# Designing a minibinder against an MmcQ/YjbR family protein

The target was an MmcQ/YjbR family DNA-binding protein from an Acidobacteriota bacterium.

Target sequence: MSYEAMRRLALALPGVEEGTCYGTPAWRVAGKLFARLREDGALVLRTDLDERERLMSSDPEAFYVTDHYLAYPWVLVRLSNVRRDRLRALIDSAWQRSAPKTLRADVGPRGKKA

Starting binder: MSRRDRLERRLKRLMREMDRLFLKIEKGSENREILTKAYALLLIAEFDLDKNPNDDELDRIEKVIDEGREIFREVRRLEREAAQ

The predicted pose of the binder on its target:
Amino acid sequence: MSYEAMRRLALALPGVEEGTCYGTPAWRVAGKLFARLREDGALVLRTDLDERERLMSSDPEAFYVTDHYLAYPWVLVRLSNVRRDRLRALIDSAWQRSAPKTLRADVGPRGKKA
Amino acid sequence: MSRRDRLERRLKRLMREMDRLFLKIEKGSENREILTKAYALLLIAEFDLDKNPNDDELDRIEKVIDEGREIFREVRRLEREAAQ
Repeated sequence: MSYEAMRRLALALPGVEEGTCYGTPAWRVAGKLFARLREDGALVLRTDLDERERLMSSDPEAFYVTDHYLAYPWVLVRLSNVRRDRLRALIDSAWQRSAPKTLRADVGPRGKKA
Repeated sequence: MSRRDRLERRLKRLMREMDRLFLKIEKGSENREILTKAYALLLIAEFDLDKNPNDDELDRIEKVIDEGREIFREVRRLEREAAQ
């Protein structure tokens, strides 16, 4: 999965703002960070601790964590080792965990079409 | 203005200053790695501020911000000396 394809997935979601962090991209919704790129190319993605453990157990080549994040609900993703459909689901989930209720309600049953 | 809001303002200001300093530091250098780790801790503090922190949690967050400020000042000092 390429960076540009991942970037398009993030920006397709409602209310997503792109900024920079260490000269690399970061994505926020309503001011809340849900994804950022590291200088080494890894994606830091909002999750929960149980899901992180499942991801790392099922696919350790794609998902890992560093000491800074152990107690916090974030996972590191090797983009080259994750398929588009799986990454889309993970980005959508990260957004859902950070987006305000009003934005989530607008995406309800109708879904958003660009 | 609440204590939480004042801490958030201080945190965001520090993060902007770190972002500006970061761009001047050579990739792969020790100073860049130090600043990167400090910034990661500030991103975690930002996350914690959004969870309706109580006073004890605000004390801990403030310590993280204060420590980040000290790291920022030290890295800035070292970078200025290296540029002379």

Every structure and binding outcome here was predicted by computation, and none was measured.

## 1. R32→E/F47→L

Both changes fell in the binder's second helix, reversing a charge at position 32 and replacing an aromatic ring at 47. The starting binder had no reliable placement on the target, so neither old residue had assignable contacts.

Predicted binding was weaker. The variant could not be placed reliably either, which left no structural explanation.

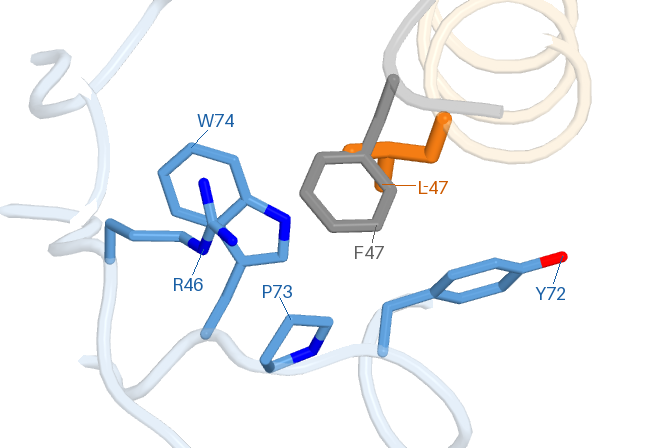
F47→L near target R46, Y72, P73 and W74, with the old side chain in gray, the new one in orange and target residues in blue. Only one of the repeated predictions is pictured each time, with dashes for its possible hydrogen bonds; only those that persist from model to model count as bonds in the text.

## 2. A40→M/F47→L

The same leucine was paired with a long, flexible methionine in place of A40, also in helix 2. The contacts of both old residues were unknown.

This pair also weakened predicted binding, and the pose remained uncertain. F47→L was common to both variants and so a suspect, but it was never tested alone.

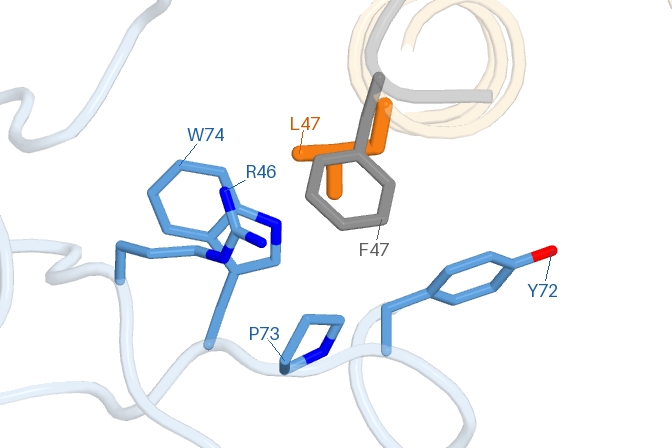
F47→L with target R46, Y72, P73 and W74.

## 3. K27→L

Binder K27, in the loop between the first two helices, had no established partner. Leucine removed its positive charge.

The variant was predicted to bind more weakly. No dependable pose emerged to show why.

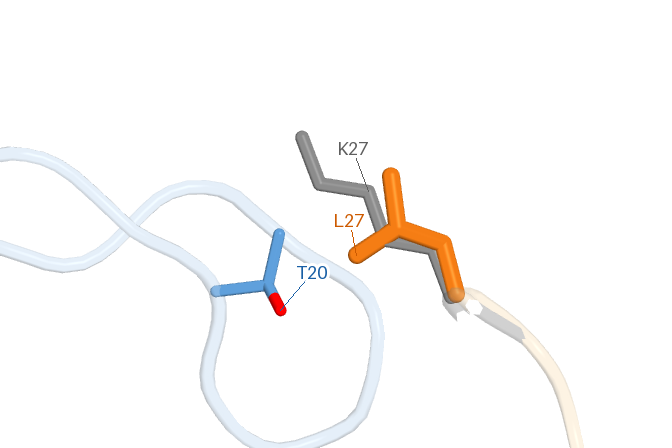
K27→L near target T20, with the old binder overlaid on the new pose.

## 4. F22→I

In helix 1, binder F22, whose contacts were likewise undefined, became a smaller, branched isoleucine.

Predicted binding was about the same, and the parent sequence was kept. Removing this ring was not enough to settle the binder onto a site.

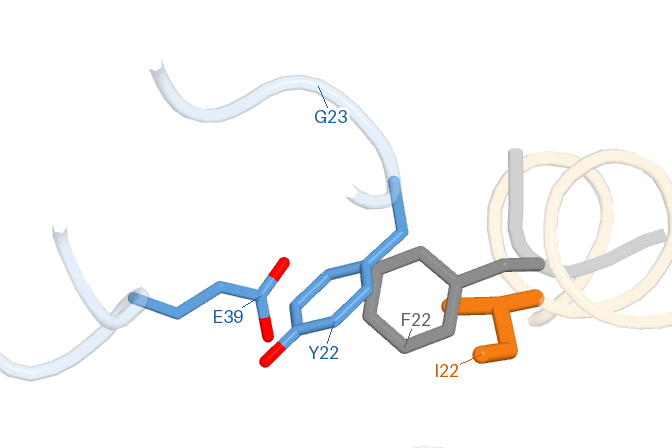
F22→I with target Y22, G23 and E39.

## 5. F47→E

This time binder F47, still without known partners, was changed alone, to a negatively charged glutamate.

The result was weaker predicted binding. That hinted at a preference for a hydrophobic side chain here, although the pose was too uncertain to support a mechanism.

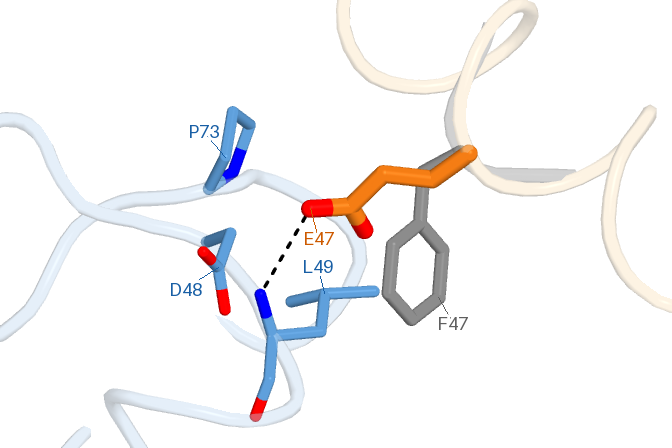
F47→E near target D48, L49 and P73, with the old binder overlaid on the new pose.

## 6. E46→D

Binder E46, another helix 2 residue with no defined contacts, was shortened by one carbon while keeping its charge.

Predicted binding weakened, again without a trustworthy pose. Aspartate generally suits helices less well than glutamate, which may have contributed. The starting binder remained the parent sequence.

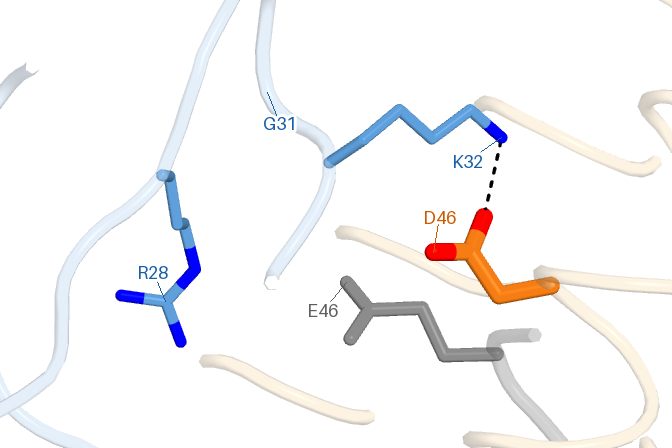
E46→D with target R28, G31 and K32.

## 7. F22→V/I44→H

Binder F22 in helix 1 became valine, and I44 in helix 2 became histidine. Neither old residue had contacts that could be trusted.

Predicted binding was much stronger, and the binder now took a well-defined pose. V22 rested against target Y22, a loop residue. H44 hydrogen-bonded to both the backbone and the side chain of target H68, and packed against H68 and Y72.

Histidine can lie against aromatic rings while making directional hydrogen bonds, which isoleucine cannot form, so it plausibly helped fix the orientation. The valine may also have mattered, and both changes entered the parent sequence.

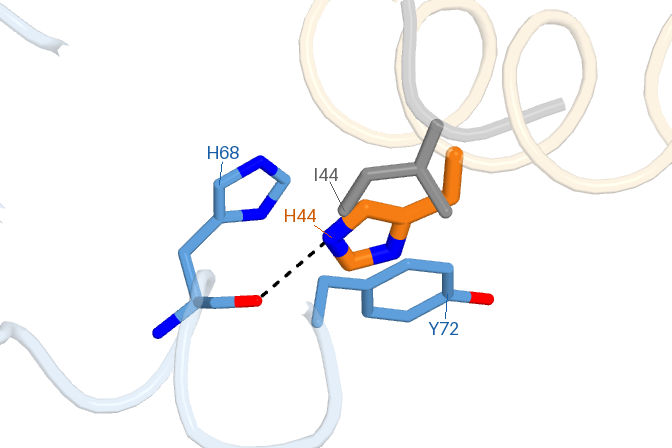
I44→H with target H68 and Y72.

## 8. V22→N/F47→W

Binder V22, which lay against target Y22, became a polar asparagine. F47, which packed on target R46, Y72, P73 and W74, became a larger tryptophan.

Predicted binding was far weaker, and the defined pose was lost. Tryptophan may have been too bulky for that patch, or asparagine a poor partner for the tyrosine ring. The pair could not distinguish these possibilities.

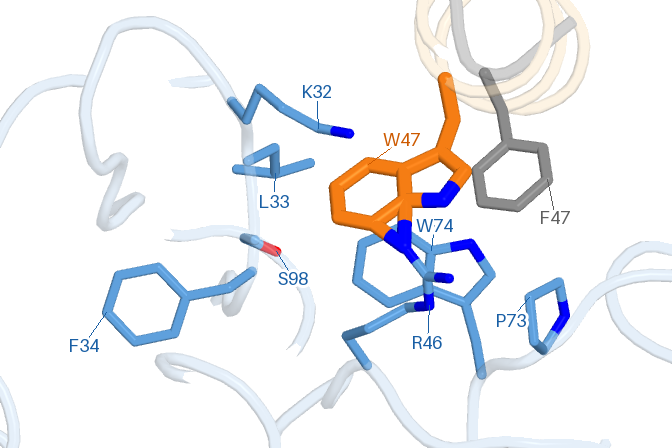
F47→W with target K32, L33, F34, R46, P73, W74 and S98.

## 9. A40→D

Binder A40 packed against target H68. Aspartate put a negative charge at this small contact.

The change weakened predicted binding, even though D40 kept the H68 contact and formed a salt bridge with target R36. Meanwhile, binder F47 lost touch with target W74. In this setting, the salt bridge perhaps failed to repay the cost of stripping water from the charges and disturbing nearby packing.

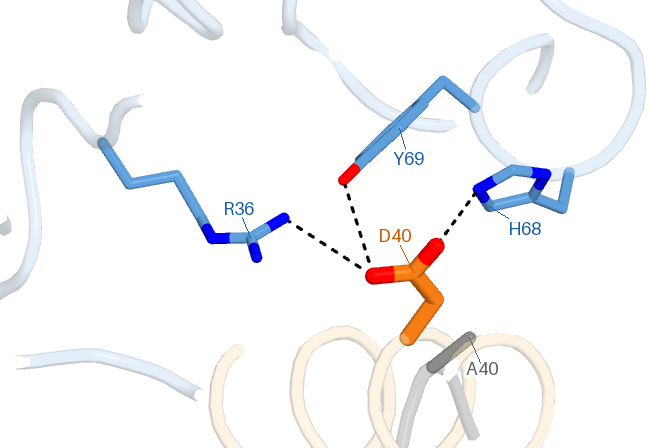
A40→D with target R36, H68 and Y69.

## 10. L43→F

Binder L43, in helix 2, touched only target C21. It was enlarged to phenylalanine.

Predicted binding became stronger. F43 kept C21 and also reached target L33, Y69 and W74, suggesting that the ring filled a hydrophobic hollow that leucine had left partly empty. Binder A40 no longer packed on H68, nor F47 on W74, but the trade was apparently worthwhile. F43 joined the parent sequence.

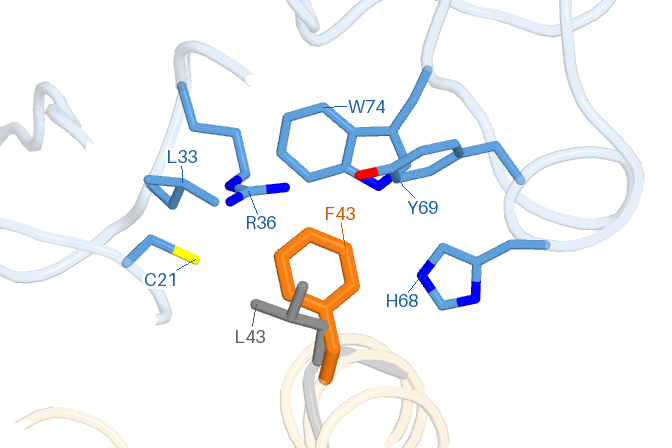
L43→F with target C21, L33, R36, H68, Y69 and W74.

## 11. A40→D/V64→I

Aspartate was tried again at binder position 40, where alanine now only grazed target H68. Alongside it, V64 in helix 3, which had no consistent target contact, became isoleucine.

Together they gave stronger predicted binding, and both were carried forward. D40 now hydrogen-bonded to target Y22 and packed against Y22 and H68, while I64 made no lasting contact. Elsewhere, binder K12 gained a hydrogen bond to the backbone of target G31, D19 packed on target G23, and K27 on target E39. Binder L35 lost its packing on Y22, and T36 its hydrogen bonds to it.

The contrast with variant 9 suggested that context mattered: with F43 present, aspartate may have been better placed to engage Y22. An indirect effect of I64 on the binder's fold was also possible.

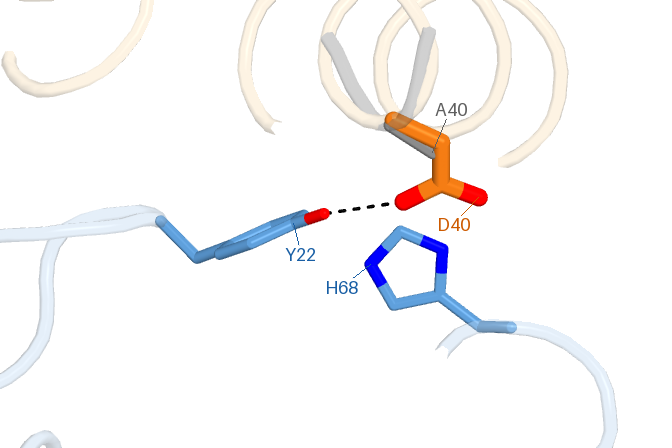
A40→D with target Y22 and H68.

## 12. K27→L/F43→L

Binder K27, which lay against target E39, became leucine. F43, by now packed among target C21, Y22, L33, Y69 and W74, reverted to leucine.

Predicted binding was much weaker. L43 retained only C21, and L27 hardly reached E39. Binder D40 lost its hold on target Y22, which instead met binder R32, L35 and T36. Emptying the hollow was a likely cause, in line with variant 10, but K27→L had been unfavorable alone and could have shared the blame.

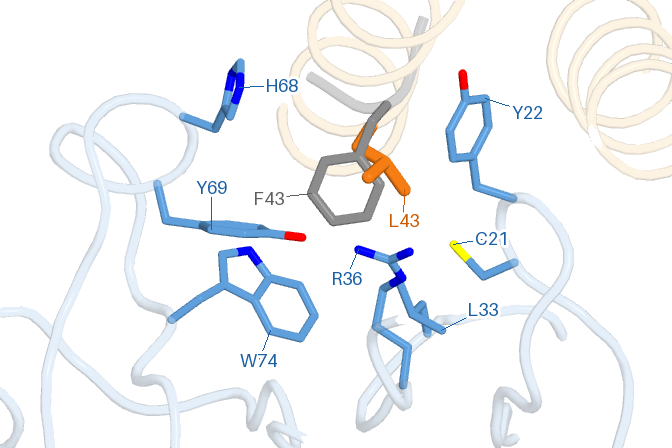
F43→L with target C21, Y22, L33, R36, H68, Y69 and W74.

## 13. L23→V/Y39→H

Two binder side chains were made smaller. L23 in helix 1 packed on target G23, while Y39 in helix 2 packed on target C21 and Y22 and hydrogen-bonded to the Y22 backbone.

The variant was predicted to bind far more weakly. V23 only brushed G23, and H39 kept the Y22 packing but lost C21 and the hydrogen bond. The hydrogen bond from binder D40 to Y22 also disappeared. Both replacements seemed too short to grip this loop, though their separate costs were unknown.

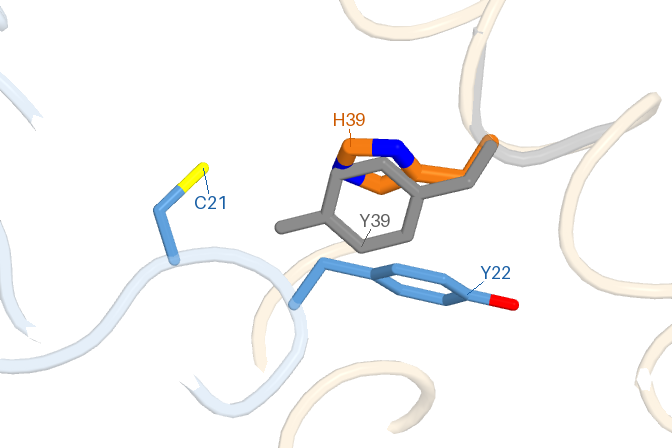
Y39→H with target C21 and Y22.

## 14. H44→Q

Binder H44 hydrogen-bonded to the backbone and side chain of target H68 and packed on H68 and Y72. Glutamine offered similar polarity without a ring.

Predicted binding weakened sharply. Q44 kept the backbone hydrogen bond and both packing partners, but lost the bond to the H68 side chain, and binder D40 let go of target Y22. This single change isolated the value of histidine, whose rigid ring probably held its polar atoms in a geometry that flexible glutamine could not maintain.

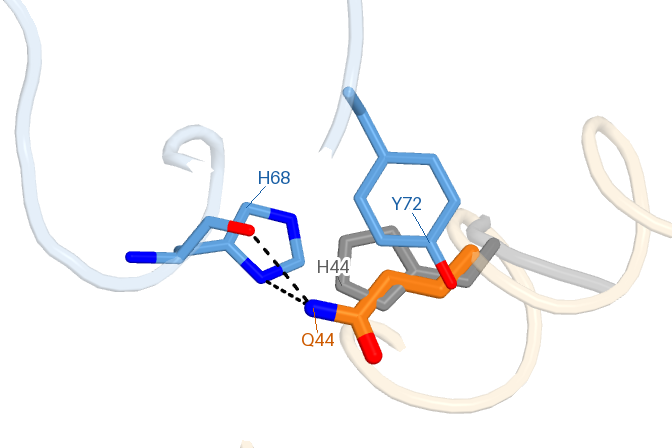
H44→Q with target H68 and Y72.

## 15. D40→V

Binder D40 hydrogen-bonded to target Y22 and packed between it and H68. Valine was similar in size but nonpolar.

Weaker predicted binding followed. V40 packed only on H68, and target Y22 returned to binder L35 and T36. The contacts that binder K12, D19 and K27 had gained in variant 11 were lost. With I64 unchanged, this supported a role for aspartate itself in this background, probably through its hydrogen bond to Y22.

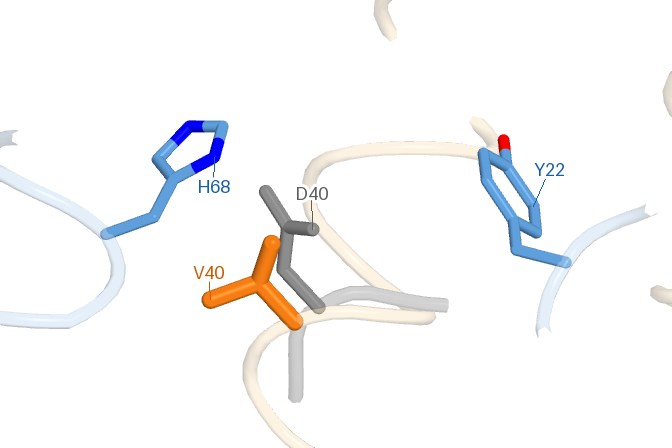
D40→V with target Y22 and H68.

## 16. D40→A/E67→K

Binder D40, with its contacts to target Y22 and H68, reverted to alanine. E67 in helix 3, which had no persistent target contact, became lysine.

Here too, predicted binding was weaker. A40 scarcely touched H68, and K67 found no steady partner. Target Y22 again shifted toward binder L35 and T36, losing its contact with F43, while binder D19 stopped packing on target C21 and G23. The resemblance to variant 15 pointed to the missing aspartate, although the charge reversal could have contributed.

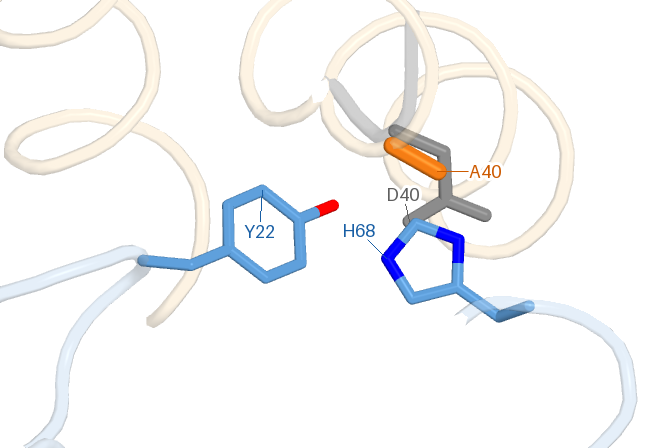
D40→A with target Y22 and H68.

## The final design and what the target wants

The best design was variant 11, carrying F22→V/A40→D/L43→F/I44→H/V64→I. It had a confident modelled interface and much stronger predicted binding than the start.

Final binder: MSRRDRLERRLKRLMREMDRLVLKIEKGSENREILTKAYDLLFHAEFDLDKNPNDDELDRIEKIIDEGREIFREVRRLEREAAQ

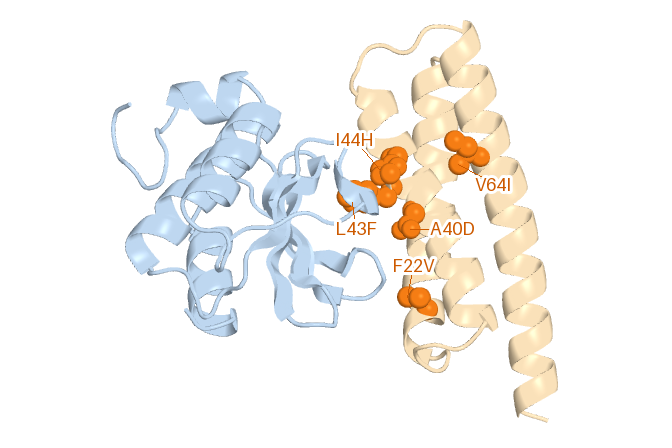
The whole final complex, with the target in pale blue, the binder in pale orange and side chains that differ from the start as orange spheres.

The predictions favored an interface carried mainly by binder helix 2. The clearest preferences were phenylalanine at 43, filling the hollow around target C21, L33, Y69 and W74, and histidine at 44, hydrogen-bonding to target H68 beside Y72. Aspartate at 40 was favored for engaging target Y22, but only in the design that also had F43 and I64. Phenylalanine at 47 covered target R46, Y72 and P73, and every variant replacing it fared worse, though most carried a second change.

Around the target's T20–G23 stretch, the models favored keeping binder L23 and Y39 for their reach, while D19 supplied hydrogen bonds. At the edges, binder K27 and R32 met target E39, D50 paired with target K32, and K12 and D48 hydrogen-bonded to target G31 and Y72, respectively. These edge contacts were not tested individually in the defined pose. Binder V22 and I64 were retained without evidence of a separate benefit.

The predictions argued against shrinking the side chains that packed on the target, replacing H44 with a flexible polar residue, or making position 40 nonpolar once the surrounding interface was in place. They also gave no reason to trust a new salt bridge on its own, without checking the packing around it.